# Binding the strand face of a putative nickel-responsive regulator

A surface that mixes greasy and polar side chains poses a double problem: covering the hydrophobic groups is favorable, but polar groups covered with them lose their water and need new partners. The site on this bacterial putative nickel-responsive regulator is such a surface. It consists mostly of β-strands, with valine, leucine and isoleucine lying among hydroxyl groups, histidines and charges.

Target sequence: MAPNNSGSSELTRFSIAVPEDLLRAFDAQIARRGDAANRSEAIRDLIRASLVKEDERTPDAEVIGSLTMIYDHHTGDLTRRLDEVQHDYALEIVSTMHVHLDHHNCLEILALKGRGERVYELADRLLGLRGVHHGELTCAATDQSLDL

The starting design is a helical minibinder of 84 residues: SSSSSSLEEAEEFLRKLEEDPSALAEYGFTREATRRKARRLAAQGYSGGEEALVDILFEMFYENAYRILRRFVEELRRRRRRRR

Predicted structure:
Amino acid sequence: MAPNNSGSSELTRFSIAVPEDLLRAFDAQIARRGDAANRSEAIRDLIRASLVKEDERTPDAEVIGSLTMIYDHHTGDLTRRLDEVQHDYALEIVSTMHVHLDHHNCLEILALKGRGERVYELADRLLGLRGVHHGELTCAATDQSLDL
Amino acid sequence: SSSSSSLEEAEEFLRKLEEDPSALAEYGFTREATRRKARRLAAQGYSGGEEALVDILFEMFYENAYRILRRFVEELRRRRRRRR
């Protein structure tokens, strides 16, 4: 069916489980901004921001990027799965850093360069692995300023 | 729950990174290594500023690692306070 073009959207309800200390910090952040802030509005803003960021992706452009993640390297077969995904994208991985933060947690940073399609796909696959707790891709397109 | 050694180890690494941005060099992330790769790729068709590419990529490494590590340390601190 055709998309709804009305100016307002109907709301759908869902539930999430959030650690209490994380939620308290989130509520404090909301209060500090002085917005007409409630959790629902703040969450909608985060969802919109995430979708805008995805819409800004440039799959056909050459990009450079940094992918950082923290994971528990004792989780199941996570290390093997990380290796397999990174092997599939070896051409896009410029360099890696791997730091054991403690007995369980590793910090890993990947320097990336390649077509946006490939770089975004790599990041999505790695950050989607079970056992990766914190992660972020930061990218910039290079084709306009770097190609003539 | 996380042990206090986990938090203290993460805090120590964060301190190293704050005191000396070149701490990433121990793990292979240096401007020189990044420049060599950027130069090789530039010879294959990149015509923009090589140093700008190096600066952008290296800056992204540092900023991402710093933000993610800070978030991790802050989460560990919250977990320790909650156990009180």
């Amino acid at each position: 069916m055709a998309p709804n073009n009305s100016g307002s959207s109907e709301l759908t309800r869902f539930s999430i489980a959030v650690p209490e200390d994380l939620l308290r910090a989130f509520d404090a952040q909301i209060a500090r901004r002085g917005d007409a802030a409630n959790r629902s509005e703040a969450i909608r803003d985060l969802i919109r921001a995430s979708l805008v960021k995805e819409d800004e992706r440039t799959p056909d452009a050459e990009v450079i990027g940094s992918l950082t993640m923290i994971y528990d390297h004792h989780t199941g077969d996570l290390t093997r799965r990380l290796d397999e995904v990174q092997h599939d994208y070896a051409l896009e991985i410029v360099s890696t850093m791997h730091v054991h933060l403690d007995h369980h947690n590793c910090l890993e940073i990947l320097a990336l360069k390649g077509r946006g399609e490939r770089v975004y796909e790599l990041a999505d696959r790695l950050l989607g692995l079970r056992g990766v707790h914190h992660g972020e891709l930061t990218c910039a397109a290079t084709d306009q300023s770097l190609d003539l | 729950s996380s042990s206090s050694s986990s938090l203290e180890e993460a805090e120590e690494f964060l301190r190293k990174l704050e005191e000396d941005p070149s701490a990433l060099a121990e793990y292979g992330f240096t401007r020189e290594a990044t420049r060599r790769k950027a130069r090789r790729l530039a010879a294959q068709g990149y015509s923009g500023g090589e140093e700008a590419l190096v600066d952008i990529l290296f800056e992204m490494f540092y900023e991402n690692a710093y933000r993610i590590l800070r978030r991790f340390v802050e989460e560990l601190r919250r977990r320790r306070r909650r156990r009180r």

All structures and outcomes here come from computation, and none has been measured in an assay. Each trial mutates the binder, starting from the best design so far, and is judged against that design.

## The long fourth helix and the segments before it

Trial 1 changes Ala65 to Trp and Phe72 to Asn, both in helix 4, and the pair is expected to hurt. One position gains a bulky ring while the other loses one. Neither the starting design nor the mutant can be placed reliably on the target, so contacts cannot say which change matters.

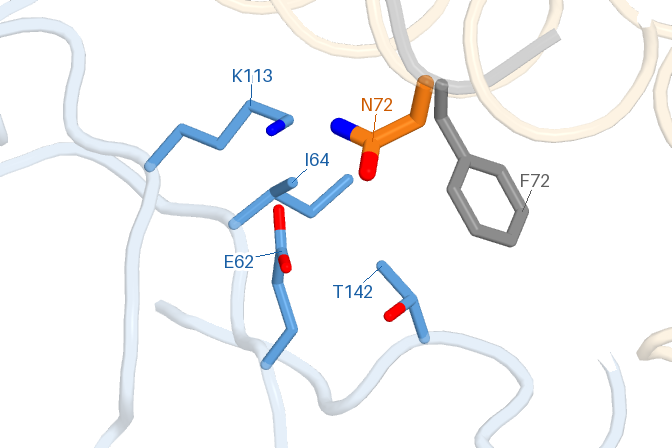
Phe72 to Asn, with the old binder laid onto the new pose, shows the old side chain in gray, the new one in orange, and target Glu62, Ile64, Lys113 and Thr142 in blue. Dashes in these pictures mark polar contacts in a single prediction; only those that persist from model to model count as bonds in the text.

In trial 2, Met60 to Asp and Glu75 to Tyr are together expected to hurt. Helix 4 trades a flexible hydrophobic side chain for a short acid, and an acid for an aromatic ring. The binding geometry stays uncertain, and the two effects cannot be separated.

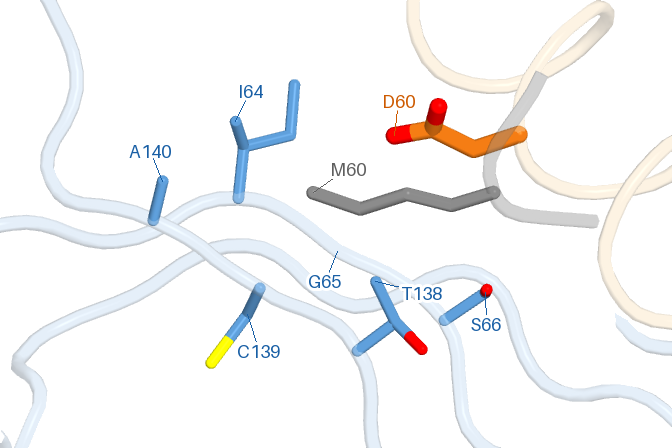
Met60 to Asp is shown with target Ile64, Gly65, Ser66 and Thr138.

Trial 3, Ala65 to Leu, is expected to make little difference. The added hydrophobic bulk on helix 4 does not give the binder a defined position.

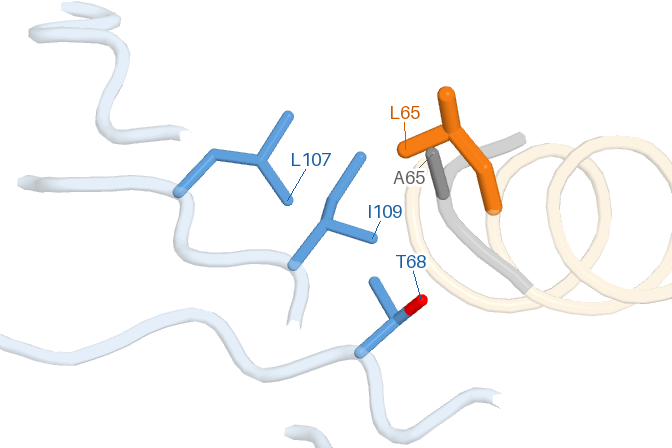
Ala65 to Leu is shown with target Thr68, Leu107 and Ile109.

Tyr27 to Gln, in helix 2, is predicted to be neutral in trial 4. An amide replaces the aromatic ring, and placement is uncertain with either.

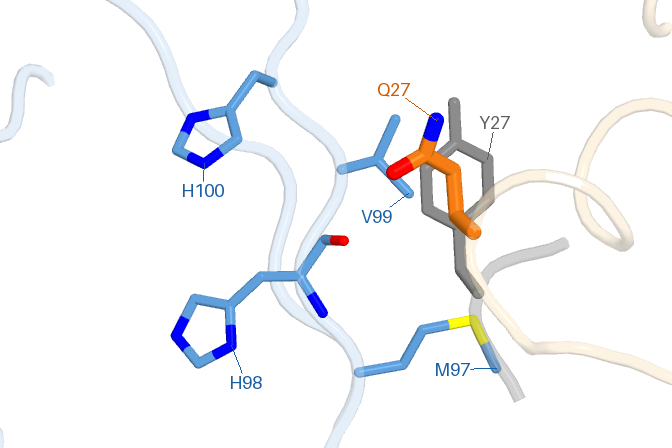
Tyr27 to Gln is shown with target Met97, His98, Val99 and His100.

Trial 5 changes Leu69 to Glu in helix 4, which is expected to hurt. A charge may be costly where a hydrophobic side chain stood, though there are no dependable contacts to confirm this.

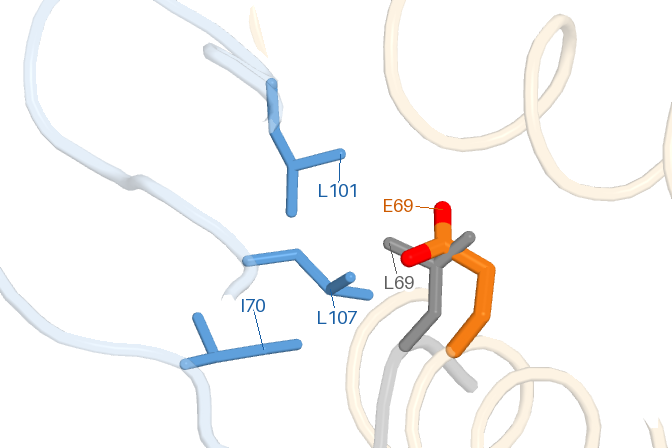
Leu69 to Glu is shown with target Ile70, Leu101 and Leu107.

With Arg79 to Lys in trial 6, no real change is expected. The mutation keeps a positive charge late in helix 4 and leaves the complex unresolved.

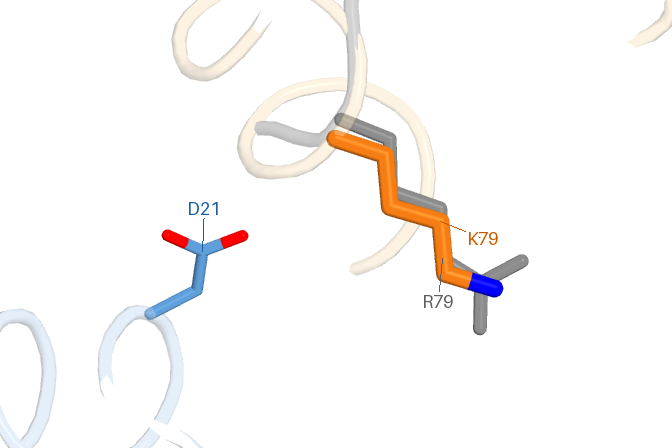
Arg79 to Lys is shown with target Asp21.

Asn64 to His, the mutation of trial 7, is expected to hurt. A larger ring replaces a small amide in helix 4, but without a trustworthy model of the complex the cause is unclear.

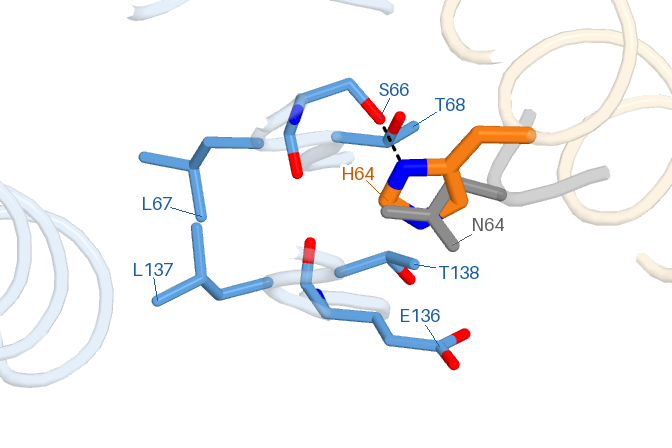
Asn64 to His is shown with target Ser66, Thr68, Glu136 and Thr138.

Trial 8 changes Leu41 to Trp in helix 3 and is expected neither to help nor to hurt. The larger hydrophobic surface does not settle the binder on the target.

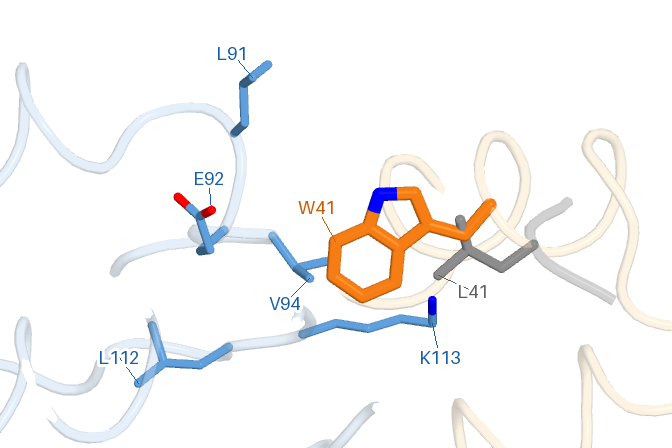
Leu41 to Trp is shown with target Leu91, Val94, Leu112 and Lys113.

In trial 9, Arg79 to Thr leaves the prediction about where it was. Taken with the lysine result, this suggests that the charge here matters little while the binder lacks a defined position.

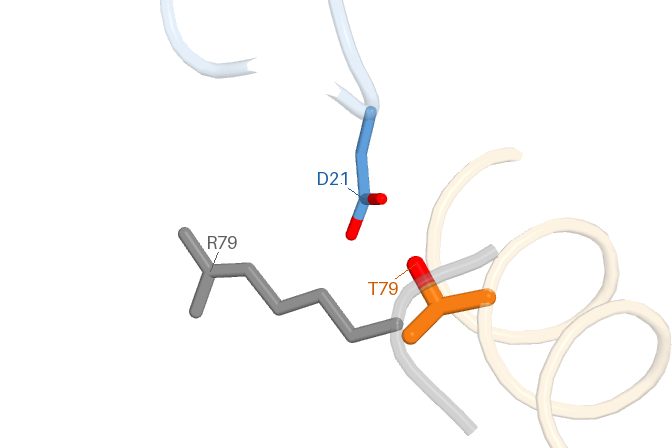
Arg79 to Thr is shown with target Asp21.

Trial 10 combines Phe29 to Leu, in a loop, with Arg82 to Ala, in helix 4, and little effect is expected. Removing the ring and the charge yields no interpretable interface.

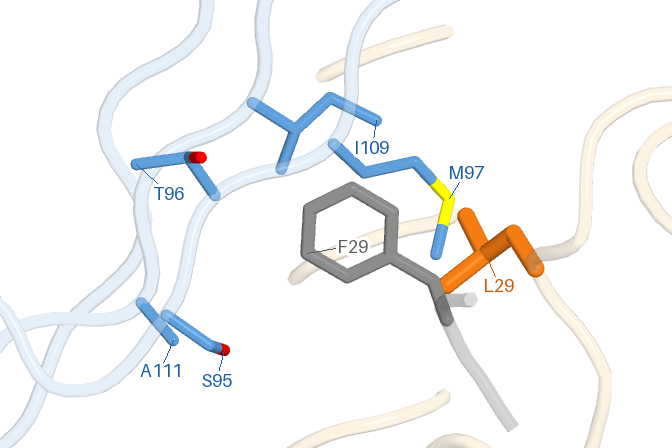
Phe29 to Leu is shown with target Ser95, Met97, Ile109 and Ala111.

Leu69 to Tyr is expected to hurt in trial 11. Since glutamate also fares worse, the position may prefer a nonpolar side chain of modest size, an inference made without reliable contacts. The starting design is still the best design so far.

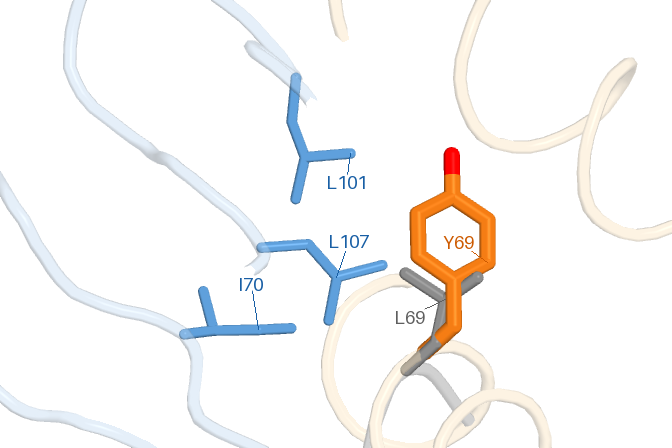
Leu69 to Tyr is shown with target Ile70, Leu101 and Leu107.

## Helix 3 and the target's strands

Trial 12 changes Lys37 to Met in helix 3, and this is expected to help. The binder now takes up a defined position, with its Met37 resting against target Val94 and Ala111. Methionine has much of lysine's reach and flexibility without the charge, so it can probably cover this hydrophobic patch without the cost of stripping water from an ammonium group. Met37 is carried forward.

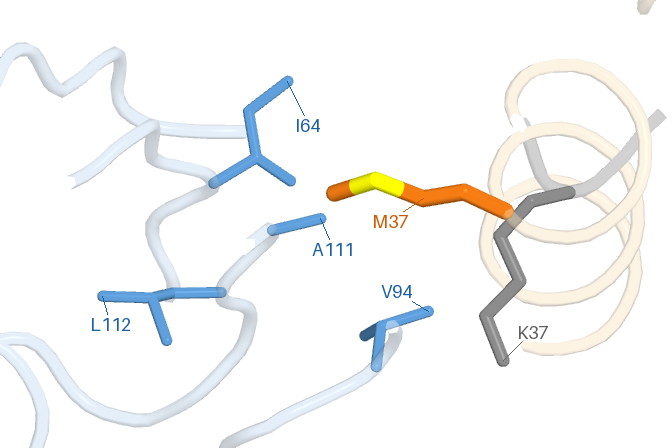
Lys37 to Met is shown with target Ile64, Val94, Ala111 and Leu112.

## Helices 1, 3 and 4 across the sheet

In trial 13, Arg67 to Asp and Arg82 to Thr, both in helix 4, are expected to hurt. Binder Arg67 forms a salt bridge with target Glu136 and a hydrogen bond to target Thr138. Aspartate loses both and puts a negative charge beside that glutamate. Position 82 has no lasting contact with either side chain, so the charge reversal is the likelier cause, although it is not tested alone. Elsewhere, binder Asn64 shifts a hydrogen bond from the backbone of target Thr68 to that of Ser66, and binder Tyr46 gains contact with target Thr142.

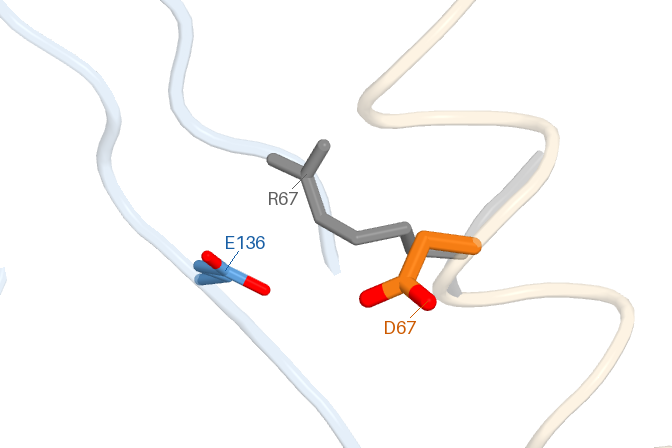
Arg67 to Asp is shown with target Glu136, with the old binder laid onto the new pose.

Trial 14 makes two mutations in helix 1, Ser6 to His and Phe13 to Ser, which are expected to hurt badly. Beforehand, binder Ser6 hydrogen-bonds to target Asp102, and binder Phe13 covers target Val99 and Leu101. Afterward, the binder can no longer be placed reliably. Serine is too small and polar to stand in for a phenyl ring, which could explain the loss, but the new histidine may contribute.

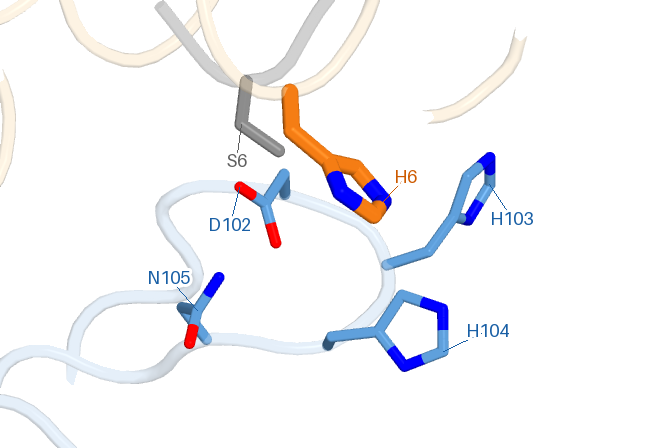
Ser6 to His is shown with target Asp102, His103, His104 and Asn105.

Met37 to Leu and Asn64 to His come together in trial 15 and are expected to hurt. The shorter, branched leucine only grazes target Val94 and gives up Ala111, suggesting that reach matters as well as hydrophobicity. Binder His64 keeps asparagine's hydrogen bonds to target Ser66, Thr68 and Thr138 and touches more of the sheet. However, binder Ile56 and Met60 lose their packing against target Leu148 and Thr138, respectively, perhaps because the ring shifts the helix. Histidine is also unfavorable alone in trial 7, but here either mutation could be responsible.

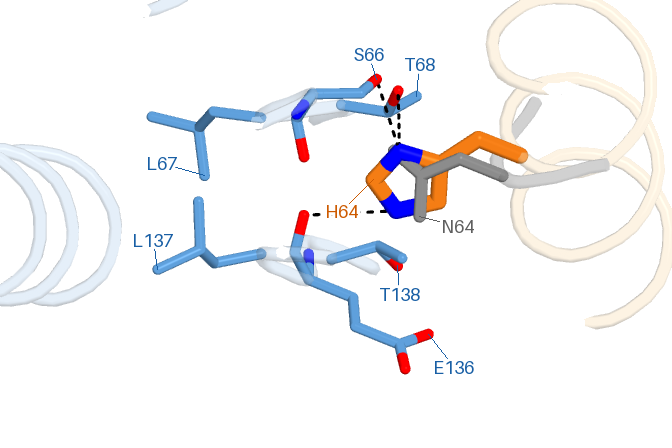
Asn64 to His is shown with target Ser66, Leu67, Thr68, Glu136, Leu137 and Thr138.

Trial 16 changes Leu69 to Val and Phe72 to His, about a turn apart in helix 4, and the pair is expected to help greatly. Valine keeps leucine's contact with target Leu101 and adds Leu107. Histidine lies against target Ile70, Leu101 and His134 as phenylalanine does, and it also hydrogen-bonds to target Asp102, Asn105 and His134. A ring with polar nitrogens seems suited to this border between hydrophobic and polar surface, while valine fits the earlier suggestion of a modest nonpolar side chain at position 69.

The wider interface adjusts too. Binder Phe13, Phe29 and Met37 gain contact with target Leu107, Val99 and Thr96, respectively. Binder Leu41 loses its packing against target Lys113, binder Gln44 loses a hydrogen bond to that lysine, and binder Met60 leaves target Ser66. Neither mutation can be credited alone, and both are carried forward.

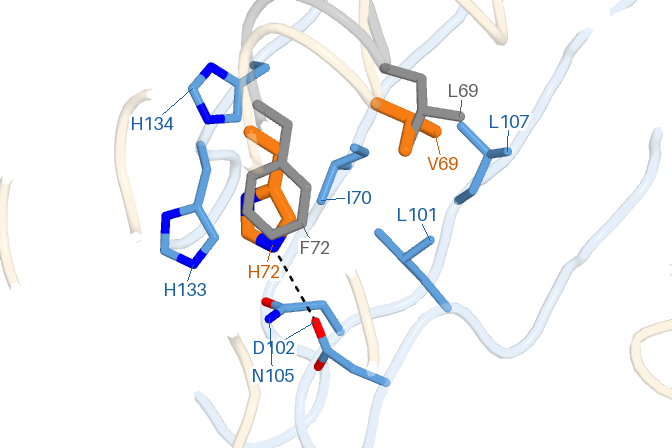
Phe72 to His and Leu69 to Val are shown with target Ile70, Leu101, Asp102, Asn105, Leu107 and His134.

In trial 17, Ser6 to Met with Asn64 to Ala is expected to hurt. Binder Asn64 hydrogen-bonds to target Ser66 and Thr138, whereas alanine merely brushes Thr68. Binder Met6 packs against target Asp102, which serine only skims, and binder Ile68 gains contact with target Glu136. These gains may be too small to offset leaving the target's hydroxyl groups without their amide partner, though a cost from Met6 cannot be excluded.

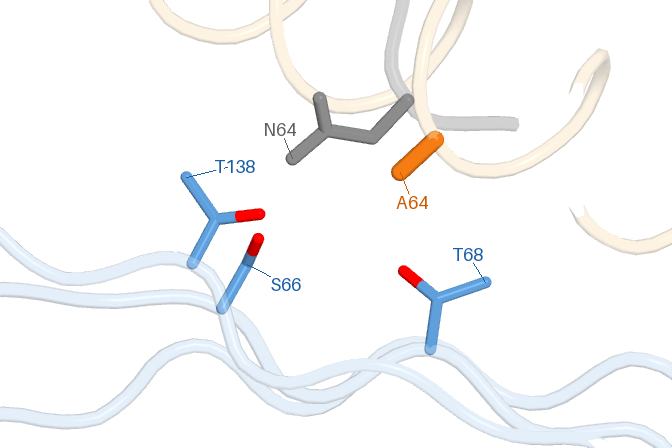
Asn64 to Ala is shown with target Ser66, Thr68 and Thr138.

## The rims of the interface

Trial 18 changes Tyr46 to Met in the loop after helix 3, a mutation expected to hurt a great deal. Tyrosine spans target Ile64, Thr142 and Leu146, while methionine keeps the latter two and loses Ile64. The broad, rigid ring probably bridges the target's strand and its C-terminal loop better than a flexible chain can. New contacts from binder Ser6 to target Asp102 and from binder Ile68 to target Glu136 do not compensate.

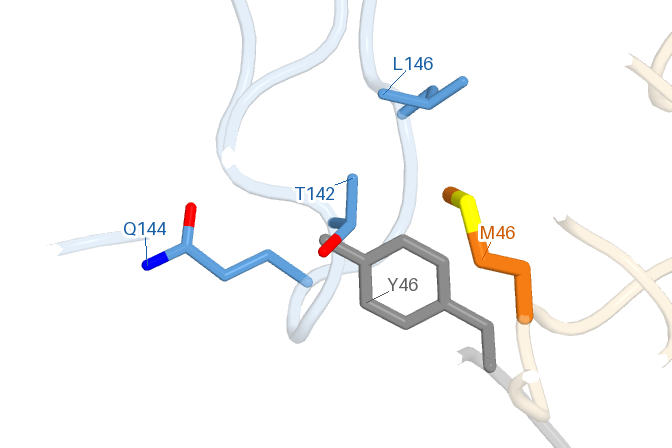
Tyr46 to Met is shown with target Thr142, Gln144 and Leu146, with the old binder laid onto the new pose.

Ser6 to Met and Ile56 to Phe, paired in trial 19, are expected to hurt severely. In helix 1, methionine turns light contacts with target Asp102 and His104 into closer packing. In helix 4, isoleucine rests on target Leu148, but phenylalanine lies against target Ile64 and Leu146, leaving Leu148 to binder Ala52. Binder Leu41 and Met60 regain target Lys113 and Ser66, while binder Phe29, Met37 and Leu41 lose target Val99, Ile109 and Ala111, respectively. The larger ring may push the binder off its hydrophobic seat. Met6 appears only in unfavorable pairs, however, so it may share the blame.

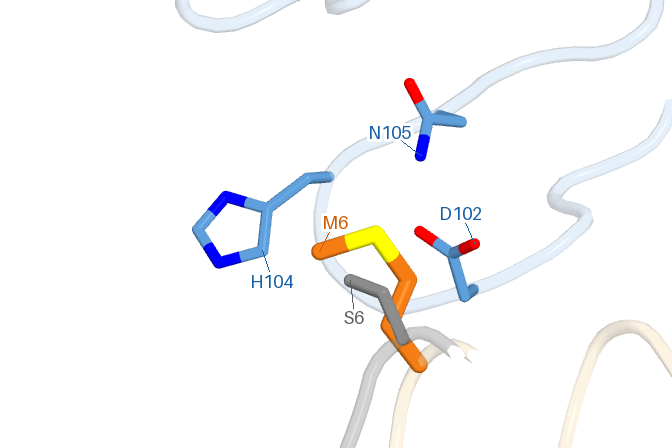
Ser6 to Met is shown with target Asp102, His104 and Asn105.

## The whole interface

The best design overall is that of trial 16, carrying Lys37 to Met, Leu69 to Val and Phe72 to His. It is predicted to bind far better than the starting design, and its interface is modelled with confidence.

Final sequence: SSSSSSLEEAEEFLRKLEEDPSALAEYGFTREATRRMARRLAAQGYSGGEEALVDILFEMFYENAYRIVRRHVEELRRRRRRRR

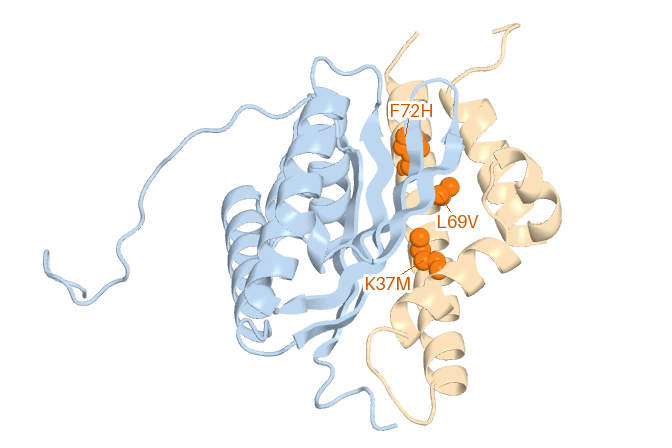
The whole final complex is shown with the target in pale blue, the binder in pale orange, and the side chains that differ from the start as orange spheres.

The predictions favor a binder that covers the target's hydrophobic strands with side chains of fitting shape. Position 37 suits a long, uncharged methionine, which lies across target Ser95, Thr96, Met97, Ile109 and Ala111. Position 46 suits an aromatic ring that joins target Ile64 to Thr142 and Leu146. These two have support from single mutations. With less direct evidence, the patch around target Leu101 and Leu107 favors binder Phe13 and a compact aliphatic residue at position 69.

Where the target is polar, the predictions favor matching partners on the binder: a small amide at position 64 for target Ser66 and Thr138, a positive charge at 67 for target Glu136, and a histidine at 72 that both packs against the target and hydrogen-bonds to its Asp102, Asn105 and His134.

They disfavor lysine at binder position 37, methionine at 46, histidine at 64, and glutamate or tyrosine at 69. Paired mutations also caution against a small polar residue at 13, a bulky ring at 56, alanine at 64 and an acid at 67. In these models, extra contact at one position is no guarantee of improvement, especially when packing or hydrogen bonds are lost elsewhere.